Interviewer: The target is a DUF2963 domain-containing protein from Candidatus Phytoplasma sp. AldY-WA1, possibly just one domain of it: MKFKKHTRKHGYKIIEEYNSNNQLIKQTTYYTDDKTIWYITEYNEHGKLIKETTYNFDGTINCIKEFNEDKKIIKKTCYYFNYKTI

The starting binder is an antibody Fv: VH: EVQLQQSGPDLVKPGASVKISCKTSGYTFTNYVMHWVKQSHGKSLEWIGGIYPKKDIVSYNQKFKDKATMTVDKSSSTGYMELRSLTSEDSAVYYCTRSPVNPSSPYRFDYWGQGTLVTVSS VL: DIQMTQTTSSLSASLGDRVTITCSASQGIDYMLNWYQQKPDGTVKLLIYYASKLHSGVPSRFSGSGSGTDYSLTISNLEPEDIATYYCQQYDSIVWTFGGGTKLEIK

The predicted pose of the binder on its target:
Amino acid sequence: MKFKKHTRKHGYKIIEEYNSNNQLIKQTTYYTDDKTIWYITEYNEHGKLIKETTYNFDGTINCIKEFNEDKKIIKKTCYYFNYKTI
Amino acid sequence: EVQLQQSGPDLVKPGASVKISCKTSGYTFTNYVMHWVKQSHGKSLEWIGGIYPKKDIVSYNQKFKDKATMTVDKSSSTGYMELRSLTSEDSAVYYCTRSPVNPSSPYRFDYWGQGTLVTVSS
Amino acid sequence: DIQMTQTTSSLSASLGDRVTITCSASQGIDYMLNWYQQKPDGTVKLLIYYASKLHSGVPSRFSGSGSGTDYSLTISNLEPEDIATYYCQQYDSIVWTFGGGTKLEIK
Repeated sequence: MKFKKHTRKHGYKIIEEYNSNNQLIKQTTYYTDDKTIWYITEYNEHGKLIKETTYNFDGTINCIKEFNEDKKIIKKTCYYFNYKTI
Repeated sequence: EVQLQQSGPDLVKPGASVKISCKTSGYTFTNYVMHWVKQSHGKSLEWIGGIYPKKDIVSYNQKFKDKATMTVDKSSSTGYMELRSLTSEDSAVYYCTRSPVNPSSPYRFDYWGQGTLVTVSS
Repeated sequence: DIQMTQTTSSLSASLGDRVTITCSASQGIDYMLNWYQQKPDGTVKLLIYYASKLHSGVPSRFSGSGSGTDYSLTISNLEPEDIATYYCQQYDSIVWTFGGGTKLEIK
């Protein structure tokens, strides 16, 4: 069964999501307004980072990074003027 | 003309606090993120954090989360950074600067304040 | 955090020289790199953004290049006003970081 845990690290609001095996699969970290998402990290069943999504100060998406098990970027999509992806 | 005008230098005692101001002109204050940057003598620049005046939200470099507090006054187009519990390691020049808010253009610090020297006496 | 390294902390060159300053990142940063000039009086100015784009009002003798982890700033015809320290800065990670700086002196 999946469950969510609200916590606070270094003053930031954090929502942690766990799978039925009590393993962290997703962490959402907020800016100091506790409403605007700053970044999201997602993990596989082995605790390895597989995805990182960062957000701009206005709440729009900055970059989405996907990783292999060696922590190398296998896909990167960034949103800014004249550029969208690698 | 875009300008960021910082408050003058401060000589302070250990354990005290200092508040640095950054008064802006020549642009819409709420359309940019204000950032603060530390430069210790003979050392590199360190990003402290950014504050978005429109939403009054902050992100800190976690190294500085317990040291620095950034605020803004939208009515005067002025940002502030308070440094607390000062030690000799806080002696540095502190800059304010700005960046774009979103991906309409690449992030960059295109205009900088003149810097504020903080000296913590022993 | 992404560590930015400028291995050359100081260099001297003559007027008219071509000077190249290097910067390397601890991981690929996909052109999300800026170059700043800090004059001896402490004034900081943006030179290059997004690895190679020239900021408005910056002389065309400044150029940027690189990809992945390795980037460089080139000054093609060194002038007296180029006495400064040059910093790279990445914005690809959650925490933005600067290189250690390269101080340029003219003989």

Where do they meet?

Designer: The heavy chain gathers around target Phe57 and Asp58 and reaches Tyr31 and Thr32. The light chain meets target Trp38, Tyr39, Lys65 and Lys76. Numbering is sequential along each chain, without an antibody scheme. All structures and binding outcomes here are computed predictions, not experimental measurements.

Interviewer: What happens with light Asp92 to Leu?

Designer: The aspartate forms salt bridges with target Lys65 and Lys76, and its backbone hydrogen-bonds to Lys65. Predicted affinity falls sharply. No reliable pose emerges, but leucine probably leaves those lysines short of a charged partner.

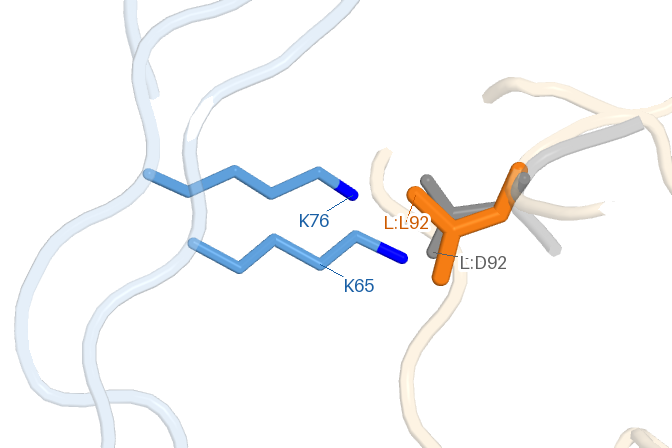
Light Asp92 (gray) to Leu (orange), overlaid on the earlier pose, with target Lys65 and Lys76 in blue. Each close-up shows one of several predicted models, with close polar atoms joined by dashes; the text follows the consensus of the predictions, so the two can differ.

Interviewer: And heavy Ile57 to Asp?

Designer: The isoleucine rests against target Tyr31, Asp33, Thr36 and Phe57. This candidate ranks far lower than the start. Its placement is uncertain, though repulsion from target Asp33 is a plausible cause.

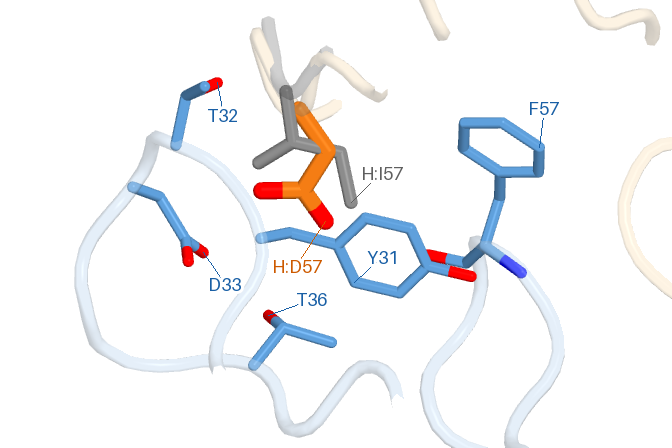
Heavy Ile57 to Asp, overlaid on the earlier pose, with target Tyr31, Asp33, Thr36 and Phe57.

Interviewer: How does light Ile94 to Thr fare?

Designer: Ile94 lies against target Trp38 and Tyr39. The mutation comes out behind in the prediction, without a dependable pose. Smaller, more polar threonine likely suits those aromatic rings less well.

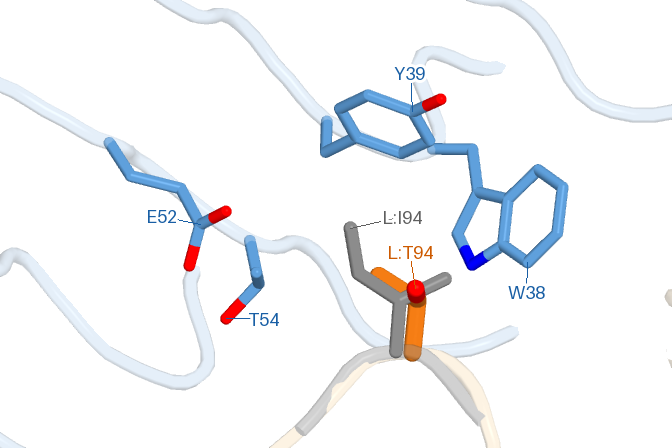
Light Ile94 to Thr, with target Trp38, Tyr39, Glu52 and Thr54.

Interviewer: What about light Asp92 to Asn?

Designer: This again replaces the partner of target Lys65 and Lys76. It ranks lower, so the start remains the running best. The new contacts are uncertain, but asparagine has roughly aspartate's shape without its charge, suggesting that charge matters. Its polarity may explain why it costs less than leucine.

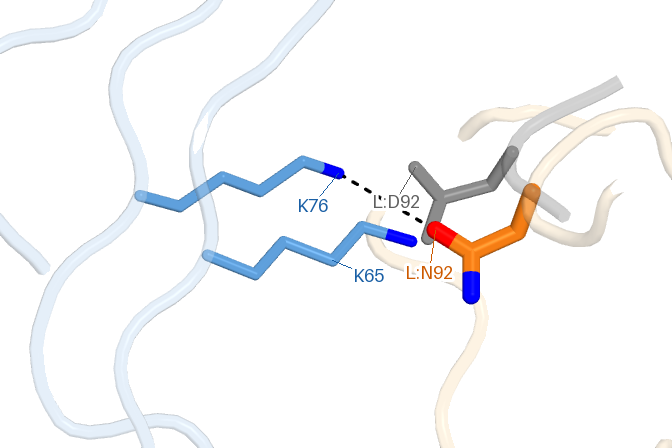
Light Asp92 to Asn, with target Lys65 and Lys76.

Interviewer: What does light Lys53 to Leu do?

Designer: The lysine has no consistent contact with the target. Predicted affinity stays about level, and the mutation is not kept. Leucine reaches target Phe81, but that contact apparently adds little.

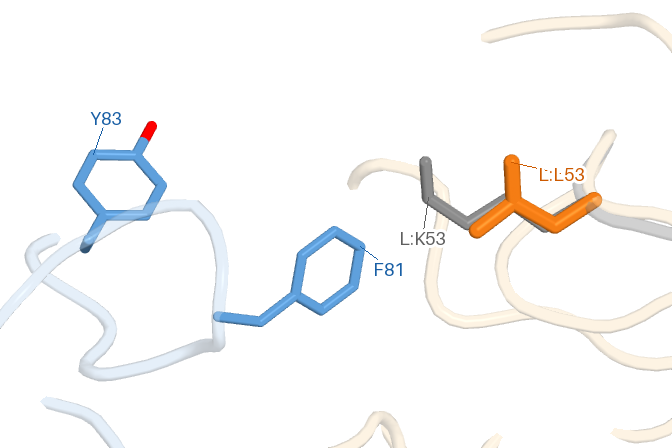
Light Lys53 to Leu, with target Phe81 and Tyr83.

Interviewer: And light Lys53 to Gly?

Designer: Removing that same unengaged side chain leaves the ranking about where it was. Glycine makes no lasting contact either, so the position seems tolerant. Lysine stays.

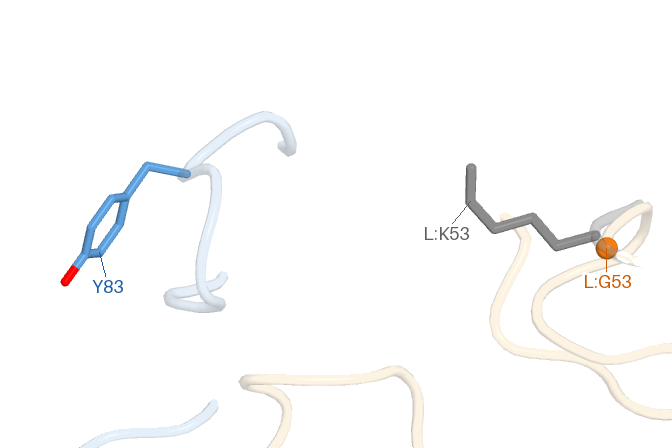
Light Lys53 to Gly, with target Tyr83.

Interviewer: What comes of heavy Val58 to Ala?

Designer: Valine touches target Thr32 and hydrogen-bonds to it through the backbone. The candidate ranks higher and becomes the running best. Alanine keeps that bond and adds one between the two backbones, although heavy Ser59 loses touch with target Phe57. A smaller side chain may let the main chains settle together.

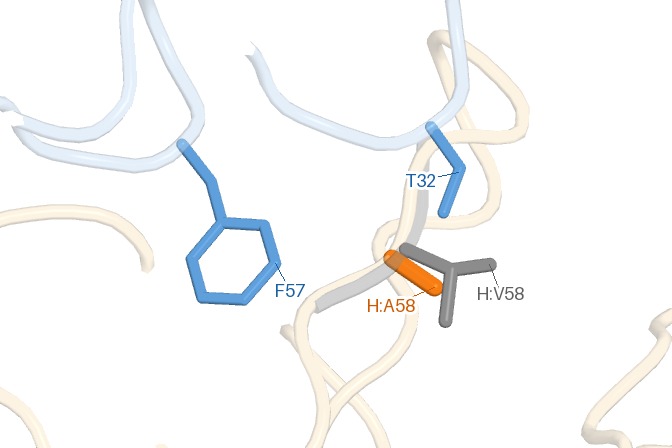
Heavy Val58 to Ala, with target Thr32 and Phe57.

Interviewer: On that background, what about heavy Ser59 to Asn?

Designer: Serine now sits against target Tyr31 and Trp38. Predicted affinity rises, and the mutation is carried forward. Asparagine holds both contacts and also reaches target Phe57, so its extra length probably fills the space among these rings better.

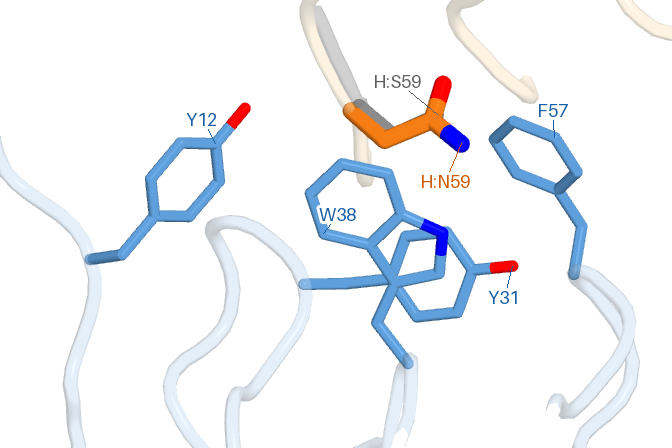
Heavy Ser59 to Asn, with target Tyr12, Tyr31, Trp38 and Phe57.

Interviewer: How does light Ile94 to Leu compare?

Designer: In the running best, isoleucine contacts target Trp38, Tyr39 and Glu52. The two designs rank about equally, so it stays. Leucine keeps the aromatic contacts but not Glu52. Elsewhere, heavy Lys65 gains a hydrogen bond to the backbone of target His10, while heavy Pro103 loses its backbone bond with target Phe81. Given the threonine result, a hydrophobic side chain of this size seems to be what counts.

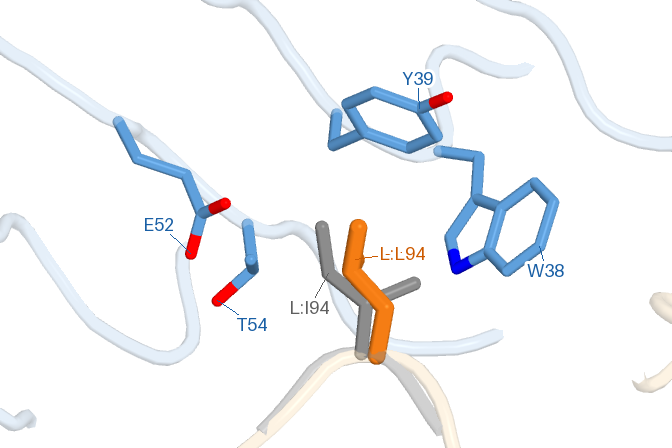
Light Ile94 to Leu, with target Trp38, Tyr39, Glu52 and Thr54.

Interviewer: What happens with heavy Ile57 to Ala?

Designer: Isoleucine still touches target Tyr31, Asp33, Thr36 and Phe57. Alanine comes out ahead in the prediction and joins the running best. It retains only Tyr31 and Asp33, but heavy His35 now meets target Phe57, heavy Lys55 leans on target Asp58, and heavy Ala58 rests on target Thr32. Heavy Pro103 loses its backbone bond with target Phe81. Less bulk may let the neighbors seat more closely, which would make charge the likelier problem with aspartate.

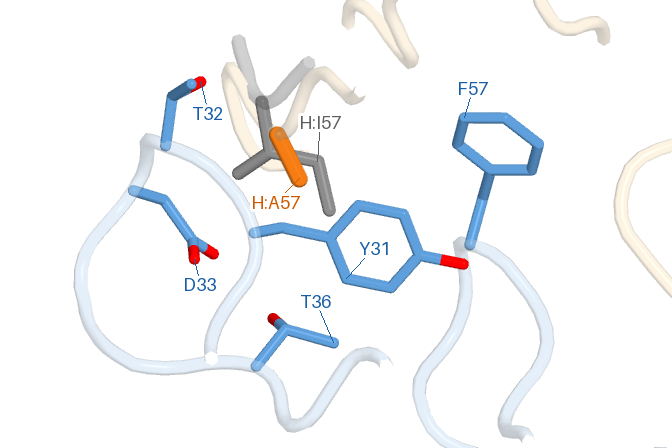
Heavy Ile57 to Ala, with target Tyr31, Thr32, Asp33, Thr36 and Phe57.

Interviewer: And heavy Pro103 to Asn?

Designer: This proline, in the third heavy-chain binding loop, lies against target Tyr80. The candidate ranks higher, so asparagine is kept. Its backbone hydrogen-bonds to target Asn56 and its side chain to target Asn62, while light Tyr50 picks up Tyr80. Unlike proline, asparagine can donate hydrogen bonds, which probably suits this polar patch.

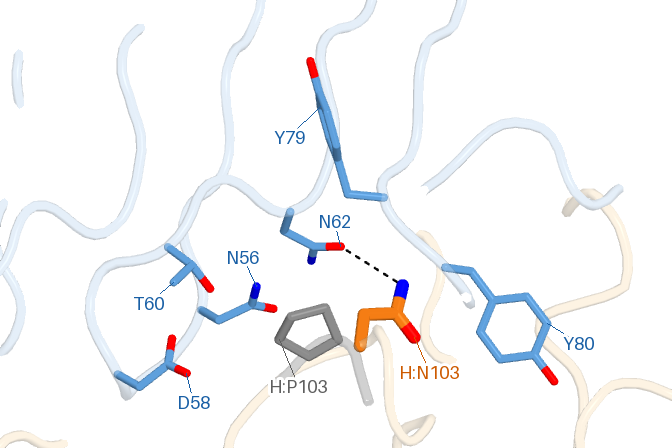
Heavy Pro103 to Asn, with target Asn56, Asn62 and Tyr80.

Interviewer: What about heavy Pro106 to Leu?

Designer: Proline only grazes target Phe81. Predicted affinity is essentially unchanged, and the running best stands. Leucine finds no stable contact, suggesting that this position contributes little directly.

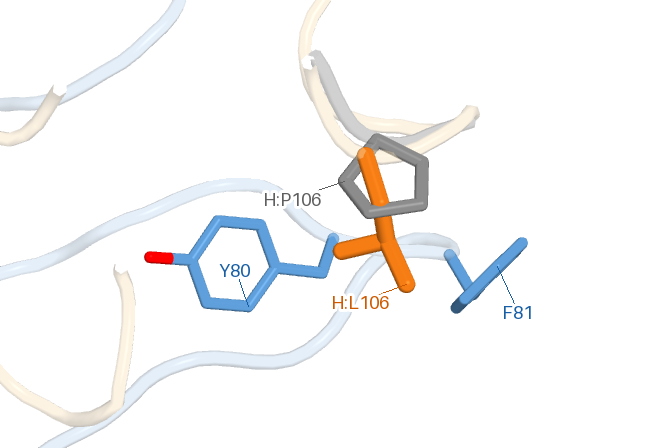
Heavy Pro106 to Leu, with target Tyr80 and Phe81.

Interviewer: How does light Ser93 to Asn fare?

Designer: Serine just brushes target Lys65. The candidate comes out about even and is set aside. Asparagine hydrogen-bonds to that lysine, but light Asp92 loses its salt bridge to it, and light Asp30 loses its packing against target Lys76. The gain and losses may cancel.

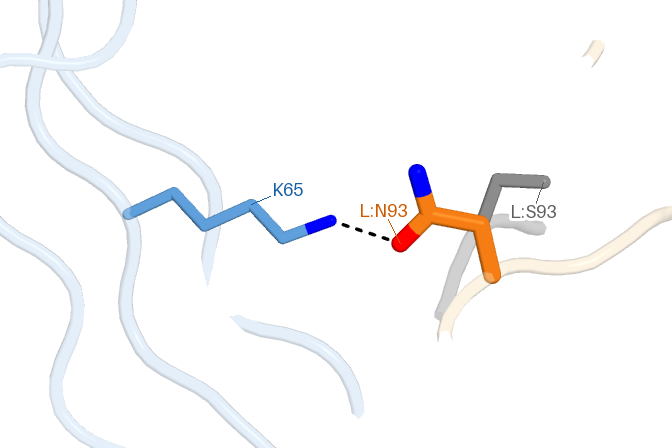
Light Ser93 to Asn, with target Lys65.

Interviewer: What does heavy Val33 to Leu do?

Designer: Valine sits against target Phe57. Predicted affinity falls, so valine stays. Leucine still touches Phe57, but heavy His35 and Tyr107 lose their contacts with it, and heavy Val101 loses its backbone bond to it. A new bond from heavy Lys55 to the Phe57 backbone and a contact between light Tyr50 and target Phe81 do not compensate. The larger side chain likely nudges the ring away from its other partners.

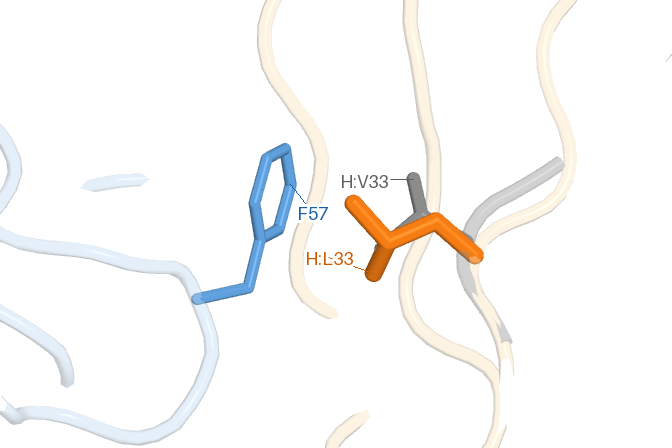
Heavy Val33 to Leu, with target Phe57.

Interviewer: And heavy Ser104 to Leu?

Designer: Serine makes only glancing contact with target Tyr79, Tyr80 and Phe81. This candidate ranks about level with the running best and is not adopted. Leucine settles against Tyr80, and light Lys53 reaches target Tyr83, but extra packing here again seems to offer little.

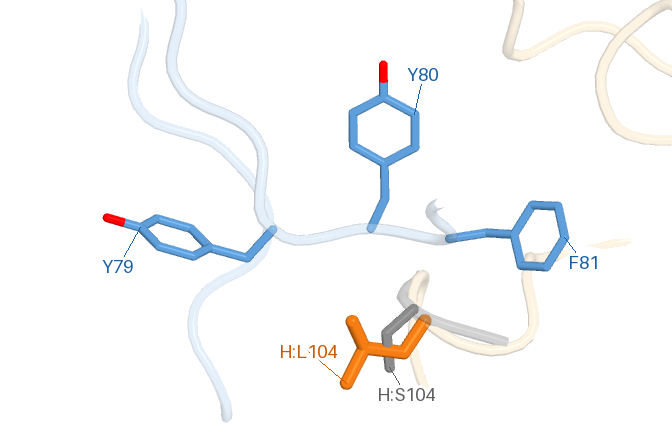
Heavy Ser104 to Leu, with target Tyr79, Tyr80 and Phe81.

Interviewer: What about heavy Ala58 to Tyr?

Designer: Alanine nestles against target Thr32, with hydrogen bonds from its backbone. Tyrosine comes out far behind in the prediction, so alanine stays. The Thr32 contacts survive, and heavy Asn103 even gains bonds to target Asn56 and Asn62. However, heavy Ala57 loses target Asp33, and heavy Lys65 loses its bond to the target His10 backbone and its contact with target Tyr12. Bulk may displace this stretch of the binder, consistent with alanine outranking valine, though the contacts do not fully explain so large a drop.

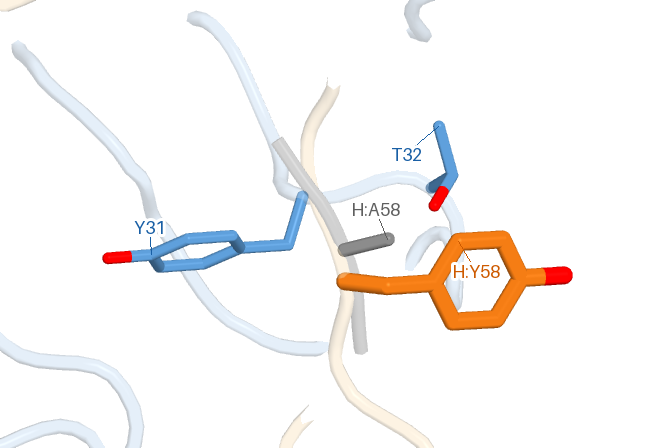
Heavy Ala58 to Tyr, with target Tyr31 and Thr32.

Interviewer: Which design is best overall?

Designer: It combines heavy Ile57 to Ala, Val58 to Ala, Ser59 to Asn and Pro103 to Asn with the original light chain. It ranks far higher than the start, and its interface is confidently predicted. Its sequence is: VH: EVQLQQSGPDLVKPGASVKISCKTSGYTFTNYVMHWVKQSHGKSLEWIGGIYPKKDAANYNQKFKDKATMTVDKSSSTGYMELRSLTSEDSAVYYCTRSPVNNSSPYRFDYWGQGTLVTVSS VL: DIQMTQTTSSLSASLGDRVTITCSASQGIDYMLNWYQQKPDGTVKLLIYYASKLHSGVPSRFSGSGSGTDYSLTISNLEPEDIATYYCQQYDSIVWTFGGGTKLEIK

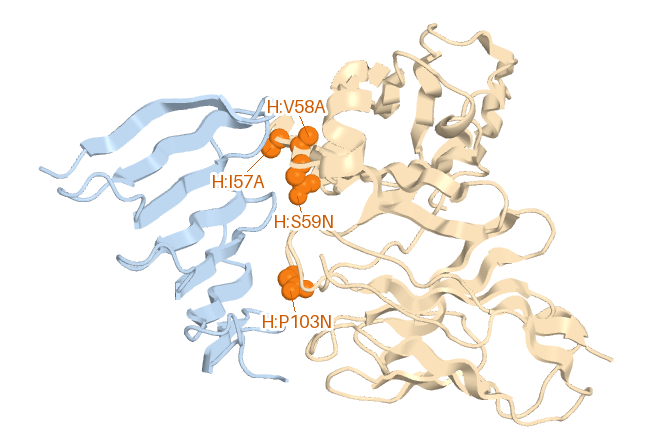
The whole final complex, with the target pale blue, the binder pale orange and side chains that differ from the start as orange spheres.

Interviewer: So what does this target want from a binder?

Designer: The predictions favor a close fit around target Phe57, supplied by heavy Val33, His35, Tyr52, Asn59 and Tyr107. They favor small side chains at heavy 57 and 58, where the backbone pairs with target Thr32, and a hydrogen-bonding asparagine at heavy 103, facing target Asn56 and Asn62. On the light chain, they prefer a negative charge at 92 for target Lys65 and Lys76, and isoleucine or leucine at 94 for target Trp38 and Tyr39.

They argue against aspartate at heavy 57, added bulk at heavy 33 or 58, a neutral residue at light 92 and a small polar one at light 94. New contacts alone are a poor guide, since those made by mutating light 53, light 93 or heavy 104 leave predicted affinity about the same.